Variants of a Helical Minibinder Against an ArsR Family Transcriptional Regulator

The binder covers a mostly greasy surface, built largely from helices and edged by charged and polar residues. It belongs to an ArsR family transcriptional regulator from Aureispira. The structures and the binding outcomes below are all computed; none has been measured.

Target sequence: MKEEIKIEKKTSLSPDQLEFAASILKAVAHPIRLSILQLLDNEDRLSVNEICQRINSEQSLTSHHLSNMKLKGILGNKREGQRVYYYLKLPALNNLLSCLDTCVNCF

Starting binder, 82 residues: SSEEIEDLRIELASTILEMLATIVKFFARVMRVLKEGKGEGREEVAEKIRELQEEAAEELSKLLSKLVRTKEELEEAEEEAQ

Structure prediction before any mutation:
């Protein structure tokens, strides 16, 4: 089982914590990945097929992005029967997505 | 079209995130240079930091140009829809 990454409360971030944060920001800074994240922010979970249909993207490309984001701890997945469902694992992303929506609207 | 507007808004959001990632990465690297530079000369550390600043500034300049261009395209698409 993959362990959930926890960020402890501290007065300042270490270089390792900042590099991790930068890697997460870089990983989500992609139009297709952002589209997936917005869907999952509005839904508890979605199967790969449902995501492909919603973002109008090929399954192989979509699966590549989903797997990468899972590897980085951004998403989790769960197999139920013949389907694999993906969900947001990193809760701070909900706040980030909300802030981005605000920023895009202000520009 | 509304599809075009949504695509441009996602592109804008992606560019904003890319800029933020660049800034956070710059700070992480500067902190590492300062931490690891305790045994080095002051001028050697300063040169490493200057190189990091130039790299980040170059990347941010490219992203800012992209941001401005994407915003202009979004404004044009929104005006055509009205």

On the target, Leu18, Leu25, Leu34, Leu96 and Leu100 supply much of the grease, with Val104 and Phe107 near the chain's end. Asp16, Glu19 and Asp101 bring negative charge. The binder meets this surface mainly through its helix 1, while Leu67 and Lys71 of helix 2 touch Phe107. The starting binder is the first incumbent, and each variant is compared with the incumbent of its moment.

Two neighbours in the middle of binder helix 1 change together, Leu17Asn and Glu18Ile. What happens to binding?

Result: The pair is predicted to diminish binding greatly, and the incumbent stays. Leu17 sits among target Val28, Ala29, Leu34, Leu96 and Leu100, while Glu18 packs against Ala29. The variant has no reliable modelled pose, so its new contacts are unknown. Polar asparagine probably suits that greasy pocket poorly, though Glu18Ile may share the blame.

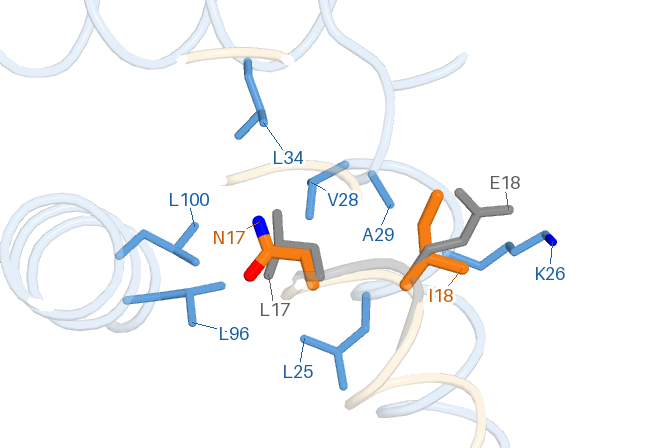
Close-up of Leu17Asn and Glu18Ile laid onto the earlier design's pose, with the old side chains gray, the new ones orange and target residues, including Leu34, Leu96 and Leu100, blue. The close-ups each come from a single predicted structure, whose polar contacts are dashed; the discussion ignores those that don't recur across predictions.

What if four swaps arrive at once: Arg9Tyr, Leu17Ile and Arg29Lys on helix 1, and Leu67Phe on helix 2?

Result: The modelled interaction gets much weaker, so none is kept. In the incumbent, Arg9 packs on target Val104 and hydrogen-bonds to Asn105, Leu17 fills its greasy pocket, Arg29 grazes Glu19, and Leu67 rests on Phe107. No dependable pose shows what replaces these contacts, and the four effects cannot be separated.

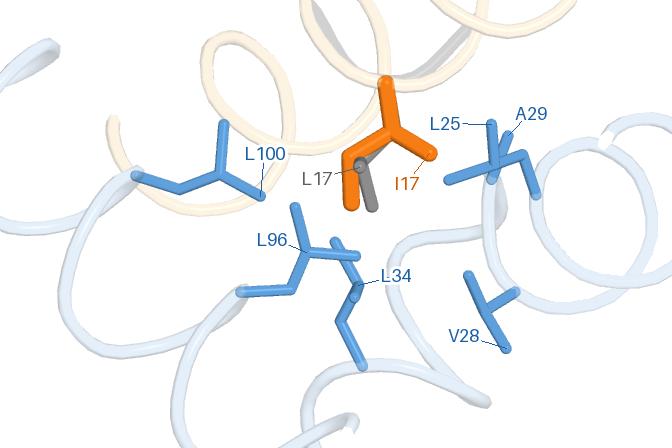
Close-up of Leu17Ile, with target residues including Val28, Leu34, Leu96 and Leu100.

Near the start of helix 1, Arg9Asp is paired with Leu12Phe. Does the interface tolerate a reversed charge and a larger ring?

Result: Binding is predicted to diminish greatly; the incumbent remains. Arg9 had contacted target Val104 and Asn105, and Leu12 had packed on Val104 and Phe107. The new pose is too uncertain to read. Placing a negative charge near target Asp101 may be part of the trouble, but Leu12Phe could contribute too.

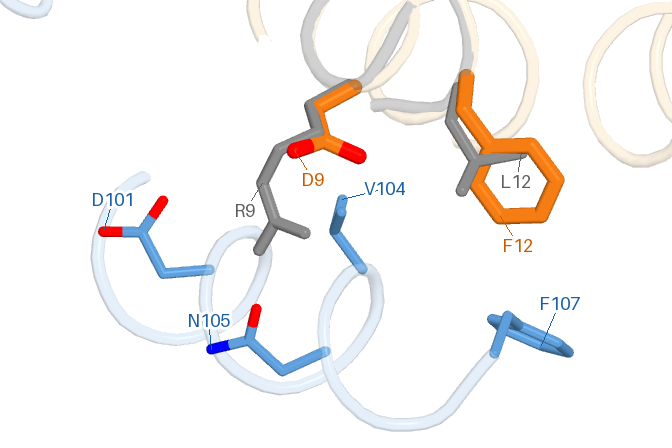
Close-up of Leu12Phe and Arg9Asp, with target Asp101, Val104, Asn105 and Phe107.

Leu17Tyr is now made alone. Can the central pocket use a large aromatic side chain with a hydroxyl?

Result: This swap is predicted to diminish binding, and leucine stays. Tyr17 keeps every target contact Leu17 had, adds Leu25, and its side chain hydrogen-bonds to the backbone of Leu96. The contact list therefore doesn't explain the loss. One inference is that the bulkier side chain fits at some cost.

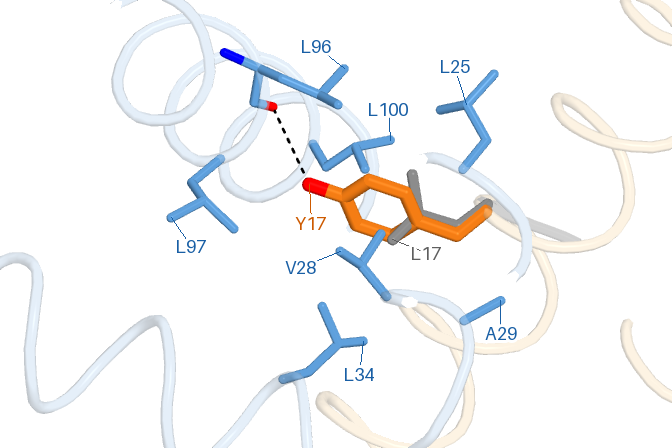
Close-up of Leu17Tyr, with target residues including Leu25, Ala29, Leu96 and Leu100.

Farther along helix 1, Ala28 lies against target Leu18 and Glu19. What does Ala28Glu do?

Result: The modelled interaction gets weaker, so alanine is retained. The small side chain had packed on both target residues, whereas glutamate has no confidently modelled placement. A likely reason is repulsion, since the swap sets a negative charge beside target Glu19.

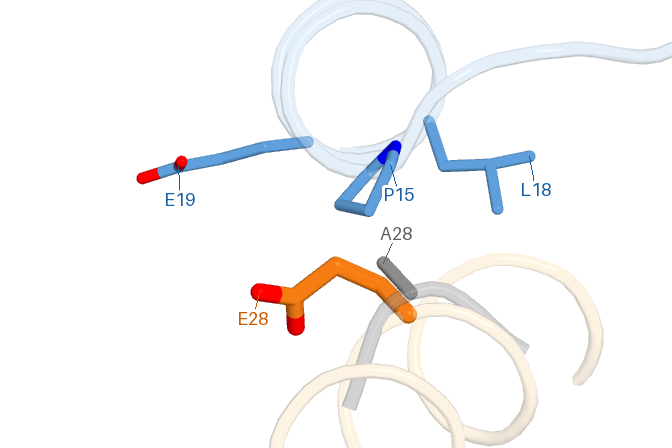
Close-up of Ala28Glu, with target Pro15, Leu18 and Glu19.

Would Leu17Phe, an aromatic swap without tyrosine's hydroxyl, fare differently?

Result: It too is predicted to diminish binding, and Leu17 stays. Phe17 holds all the leucine's target contacts and adds Leu25 and Leu97. More contacts again fail to mean a better prediction. As with tyrosine, the larger ring may be a strained fit, though the contacts alone cannot show it.

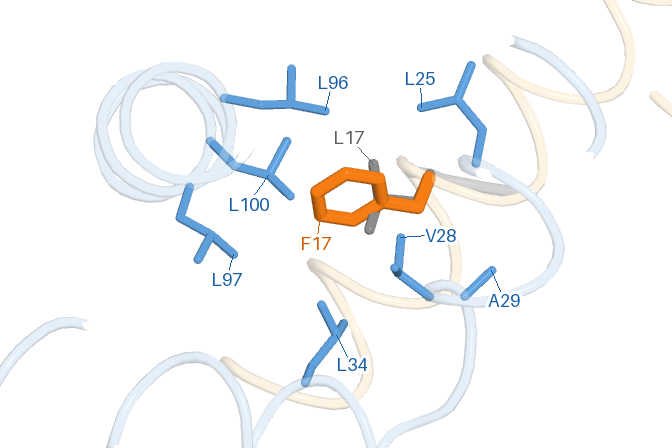
Close-up of Leu17Phe, with target residues including Leu25, Leu34, Leu96 and Leu97.

Arg9Glu, Ala13Ile and Val24Ile on helix 1 are combined with Lys71Tyr on helix 2. How does the set fare?

Result: The modelled interaction gets much weaker, and all four swaps are dropped. Arg9 had its Val104 and Asn105 contacts, Ala13 lightly touched Leu34, Leu100 and Val104, Val24 packed on Leu18, Ala22 and Leu25, and Lys71 lay on Phe107. No trustworthy pose survives. Arg9Glu again puts negative charge near Asp101, a plausible but unisolated cause.

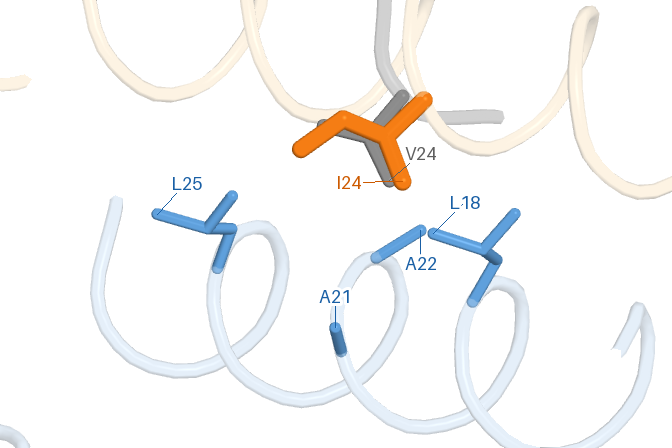
Close-up of Val24Ile, with target Leu18, Ala21, Ala22 and Leu25.

What follows from Ala13Arg, Leu17Ala and Ala21Met on helix 1, with Leu67Phe on helix 2?

Result: Binding is predicted to diminish greatly, leaving the incumbent unchanged. Leu17Ala removes much of the side chain that filled the central greasy pocket, which may hurt. Ala21, which packs on target Leu25 and Lys26, becomes larger, as do Ala13 and Leu67. With no firm pose, the individual shares remain unknown.

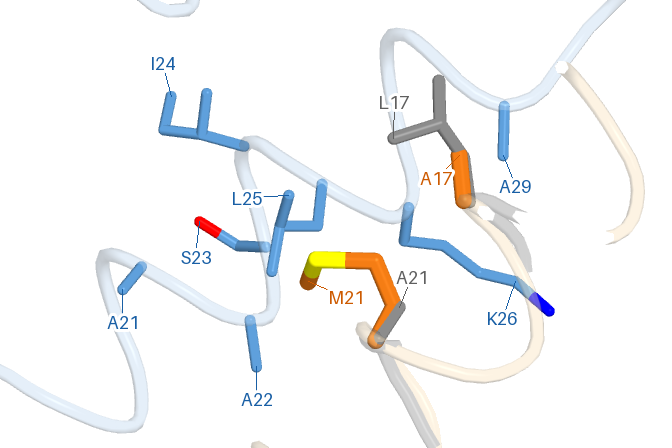
Close-up of Leu17Ala and Ala21Met laid onto the earlier design's pose, with target residues including Leu25, Lys26 and Ala29.

Arg9Lys stands alone and keeps the positive charge. Is arginine itself required?

Result: Predicted binding is essentially unchanged, and the incumbent keeps Arg9. Lys9 still packs on target Val104 but loses the hydrogen bond to Asn105. The retained positive charge may offset that loss.

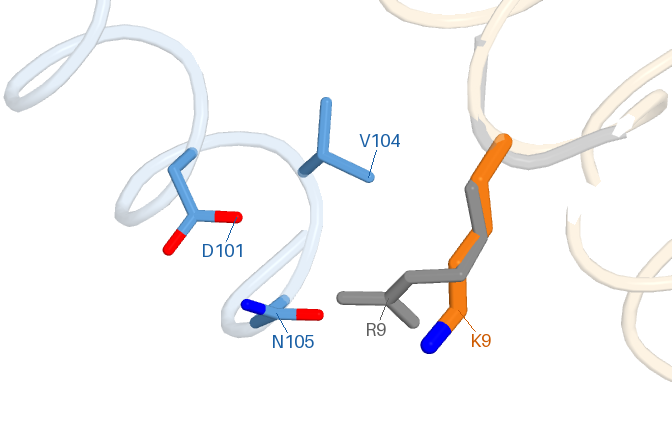
Close-up of Arg9Lys, with target Asp101, Val104 and Asn105.

Two adjacent swaps on helix 1, Ala13Gln and Ser14Ala, come together. What is gained or lost?

Result: The pair is predicted to boost binding, and both swaps are carried forward. Gln13 hydrogen-bonds to target Gln38 and packs on Leu100 and Val104, where Ala13 had made only light contact. Ala14 gives up the serine side chain's hydrogen bonds to the backbone of Ala29 and His30 but still packs on His30 and Pro31. Unchanged Arg9 also gains a salt bridge with Asp101. The new polar contact may help, but neither swap can be credited alone.

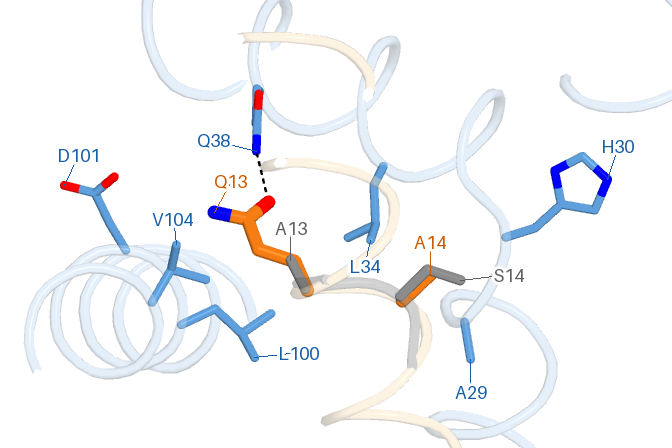
Close-up of Ser14Ala and Ala13Gln, with target residues including His30, Gln38, Leu100 and Val104.

On this new incumbent, Ile10Leu exchanges one greasy side chain for another of the same size. Does shape matter here?

Result: The modelled interaction gets stronger, and Leu10 joins the incumbent. Ile10 had packed only on target Pro31; Leu10 also reaches Leu34 and Ser35. Leucine branches one carbon farther from the backbone, which may account for the wider contact.

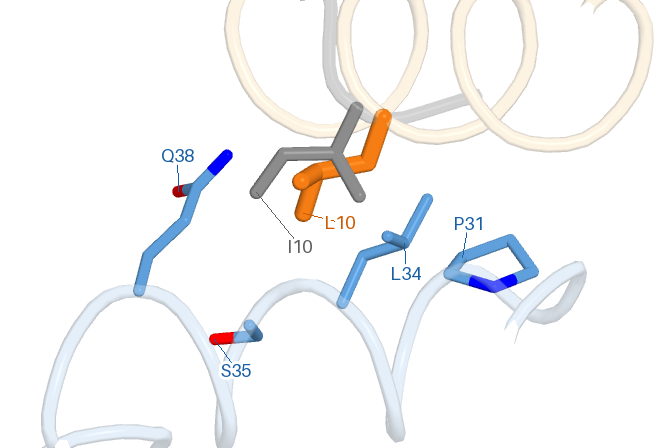
Close-up of Ile10Leu, with target Pro31, Leu34, Ser35 and Gln38.

Helix 2 takes two swaps, Leu64Arg and Leu67Phe. Can it accept a charge and a ring?

Result: They are predicted to diminish binding greatly, and neither is adopted. In this incumbent's model, neither leucine has a steady target contact, and the variant yields no reliable pose. The interface contacts therefore don't explain the drop.

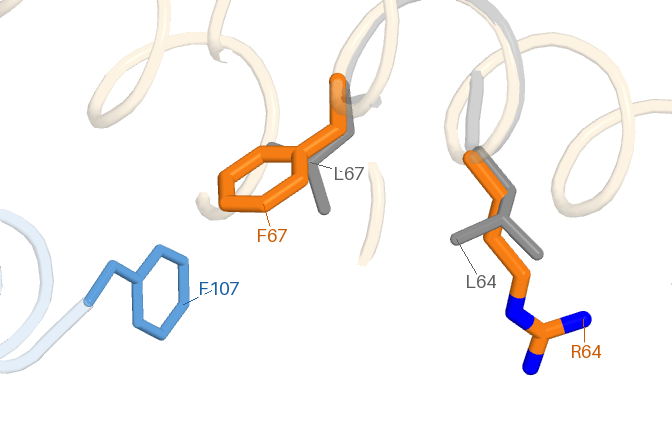
Close-up of Leu64Arg and Leu67Phe laid onto the earlier design's pose, with target Phe107.

What do Arg9Lys, Gln13Ser, Leu34Lys and Lys71Arg do as a group?

Result: The modelled interaction gets weaker, so the incumbent holds. Lys9 keeps its contacts with target Val104 and Asn105 but loses the salt bridge to Asp101. Ser13 loses the hydrogen bond to Gln38, perhaps because it is shorter than glutamine. Binder residue 34 has no steady target contact before or after, and Arg71 still packs on Phe107 but no longer hydrogen-bonds to its backbone. The group hides each swap's share.

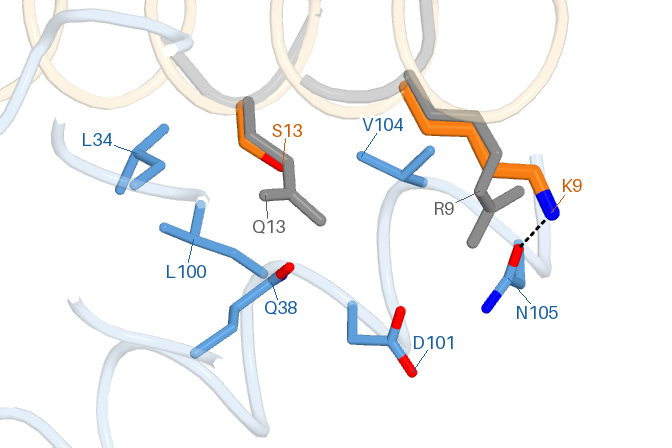
Close-up of Gln13Ser and Arg9Lys, with target residues including Gln38, Asp101, Val104 and Asn105.

Leu12Met, Ala14Leu and Leu20Ile on helix 1 are joined by Lys71Arg on helix 2. Will reshaped greasy contacts serve?

Result: Binding is predicted to diminish greatly, and nothing is carried over. Leu12 had packed on target Val104 and Phe107, Ala14 on Ala29, His30 and Pro31, and Leu20 on Leu25. The pose is unreliable. Ala14Leu adds bulk at a close contact, a possible but unproven cause.

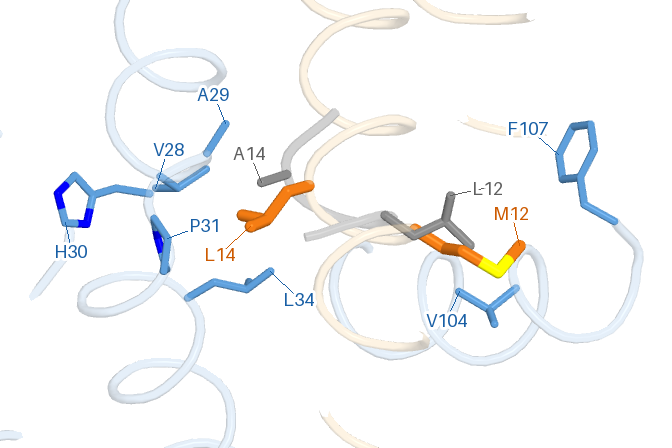
Close-up of Ala14Leu and Leu12Met, with target residues including Ala29, Pro31, Val104 and Phe107.

Phe27, on helix 1, has no steady target contact. What does Phe27Gln change?

Result: The prediction barely moves, so phenylalanine stays. Gln27 does pack on target Leu18, yet that added contact brings no clear benefit.

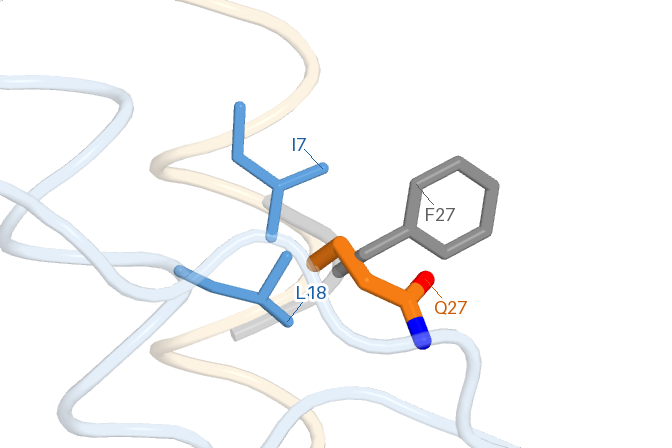
Close-up of Phe27Gln, with target Ile7 and Leu18.

Leu64Arg is tested by itself. Does this helix 2 position matter without touching the target?

Result: The swap alone is predicted to diminish binding greatly, and Leu64 remains. There was no steady target contact to lose, and the new pose is unreliable. Greasy Leu64 may instead support the binder's own packing, where a charged arginine would fit badly.

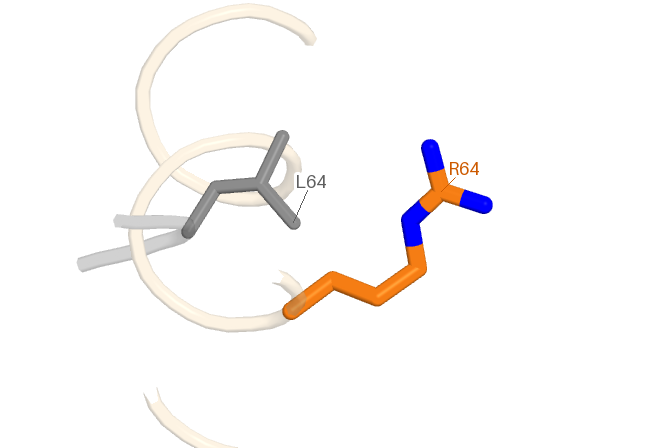
Close-up of Leu64Arg, with no target residue close enough to be drawn.

Leu12Ala, Lys25Gln and Met31Lys on helix 1 combine with Lys38Gly in a loop. How does the incumbent respond?

Result: The set is predicted to boost binding, and all four swaps are carried forward. Ala12 keeps target Val104 but drops Phe107. Gln25 hydrogen-bonds to Glu19, which Lys25 had only grazed. Lys31 still packs on Pro15 and adds hydrogen bonds to Ser12 and the backbone of Leu13. Residue 38 touches nothing steadily either way. Elsewhere, Arg9 gains a hydrogen bond to the backbone of Asp101, while Glu18 loses its salt bridge with Lys26. The added polar contacts may outweigh the losses, but the credit is shared.

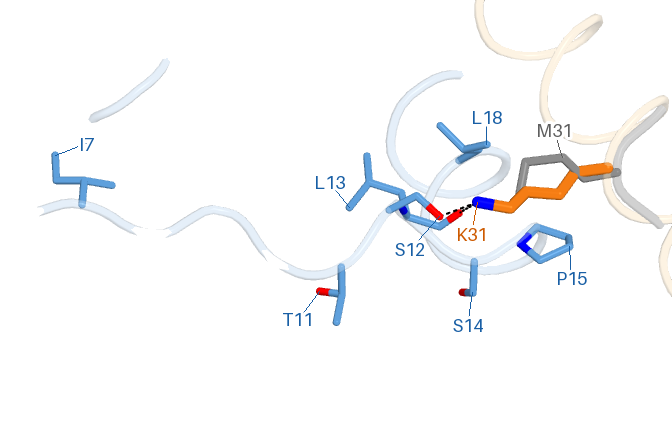
Close-up of Met31Lys, with target residues including Ser12, Leu13, Pro15 and Leu18.

Does the improved incumbent now accept Leu64Arg with Leu67Phe?

Result: No; the modelled interaction gets much weaker, and both leucines stay. Phe67 still packs on target Phe107, and Arg64 touches nothing steadily. Arg9 loses its packing on Val104 and its hydrogen bond to the Asp101 backbone, and Lys71 leaves Phe107. Leu64Arg was also predicted to be harmful alone, perhaps by disturbing the binder's own packing; the effect of Leu67Phe remains unisolated.

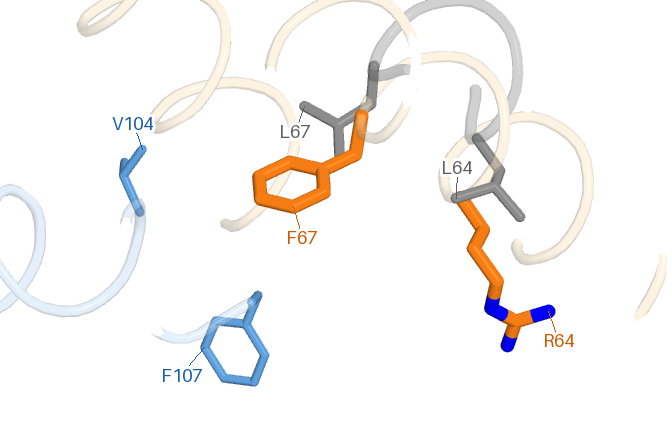
Close-up of Leu67Phe and Leu64Arg, with target Val104 and Phe107.

Arg32Phe, toward the end of helix 1, is paired with Leu64Arg. What becomes of the charged contact there?

Result: The pair is predicted to diminish binding greatly, and the incumbent stands. Phe32 still packs on target Pro15, but an uncharged ring cannot keep arginine's salt bridge with Asp16. Arg9 also loses its hydrogen bond to the Asp101 backbone, and Leu10 its packing on Leu34. Since Leu64Arg is predicted to be damaging alone, the cost of Arg32Phe is uncertain.

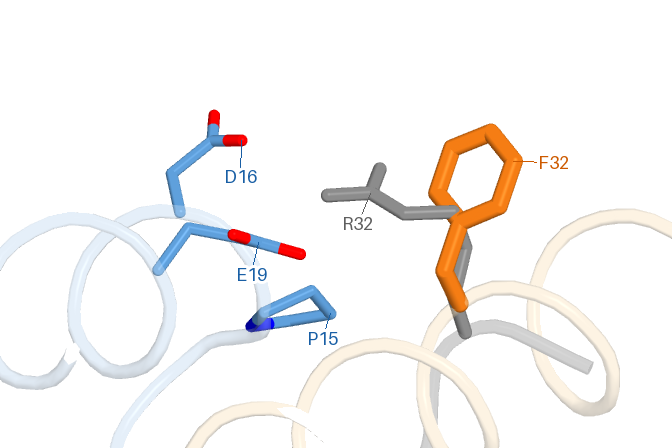
Close-up of Arg32Phe, with target Pro15, Asp16 and Glu19.

The overall best is therefore the incumbent carrying Ile10Leu, Leu12Ala, Ala13Gln, Ser14Ala, Lys25Gln, Met31Lys and Lys38Gly. It is predicted to bind far better than the starting binder, with a confidently modelled interface.

Final binder: SSEEIEDLRLEAQATILEMLATIVQFFARVKRVLKEGGGEGREEVAEKIRELQEEAAEELSKLLSKLVRTKEELEEAEEEAQ

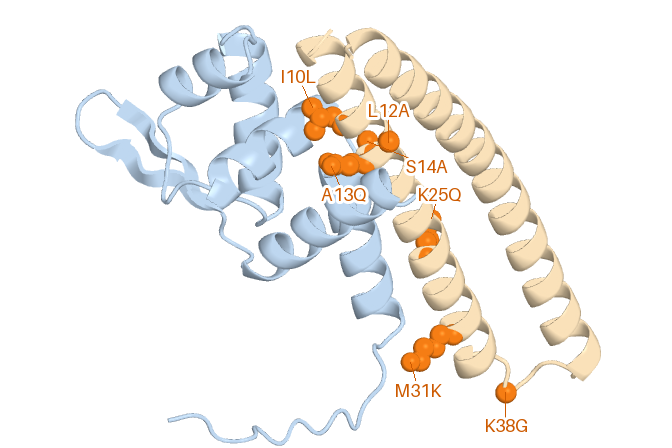
The whole final complex, with the target pale blue, the binder pale orange and the side chains that differ from the start shown as orange spheres.

What does this target want from a binder? The predictions favor a greasy centre on helix 1, with leucine at 17: tyrosine and phenylalanine are each predicted to weaken binding alone, despite extra contacts, and asparagine, isoleucine and alanine appear only in failing groups. Leucine is also favored over isoleucine at 10. Small alanine suits 28, where glutamate would sit beside target Glu19.

Around that centre, the predictions favor polar and positive side chains facing suitable partners. Position 9 takes arginine or lysine about equally when tested alone, while acids there appear only in failing combinations. Arg32 pairs with Asp16, though its replacement was never isolated. Gln13 with Ala14, and Gln25 with Lys31, belong to improving groups, so their separate worth is unsettled; so is that of Ala12.

On helix 2, the predictions favor keeping Leu64 even though it doesn't touch the target. Leu67 and Lys71 meet Phe107, but their swaps were never tested alone. The things to avoid are negative charge near Glu19 and probably near Asp101, extra bulk at 17, and the assumption that more contacts must mean a better predicted binder.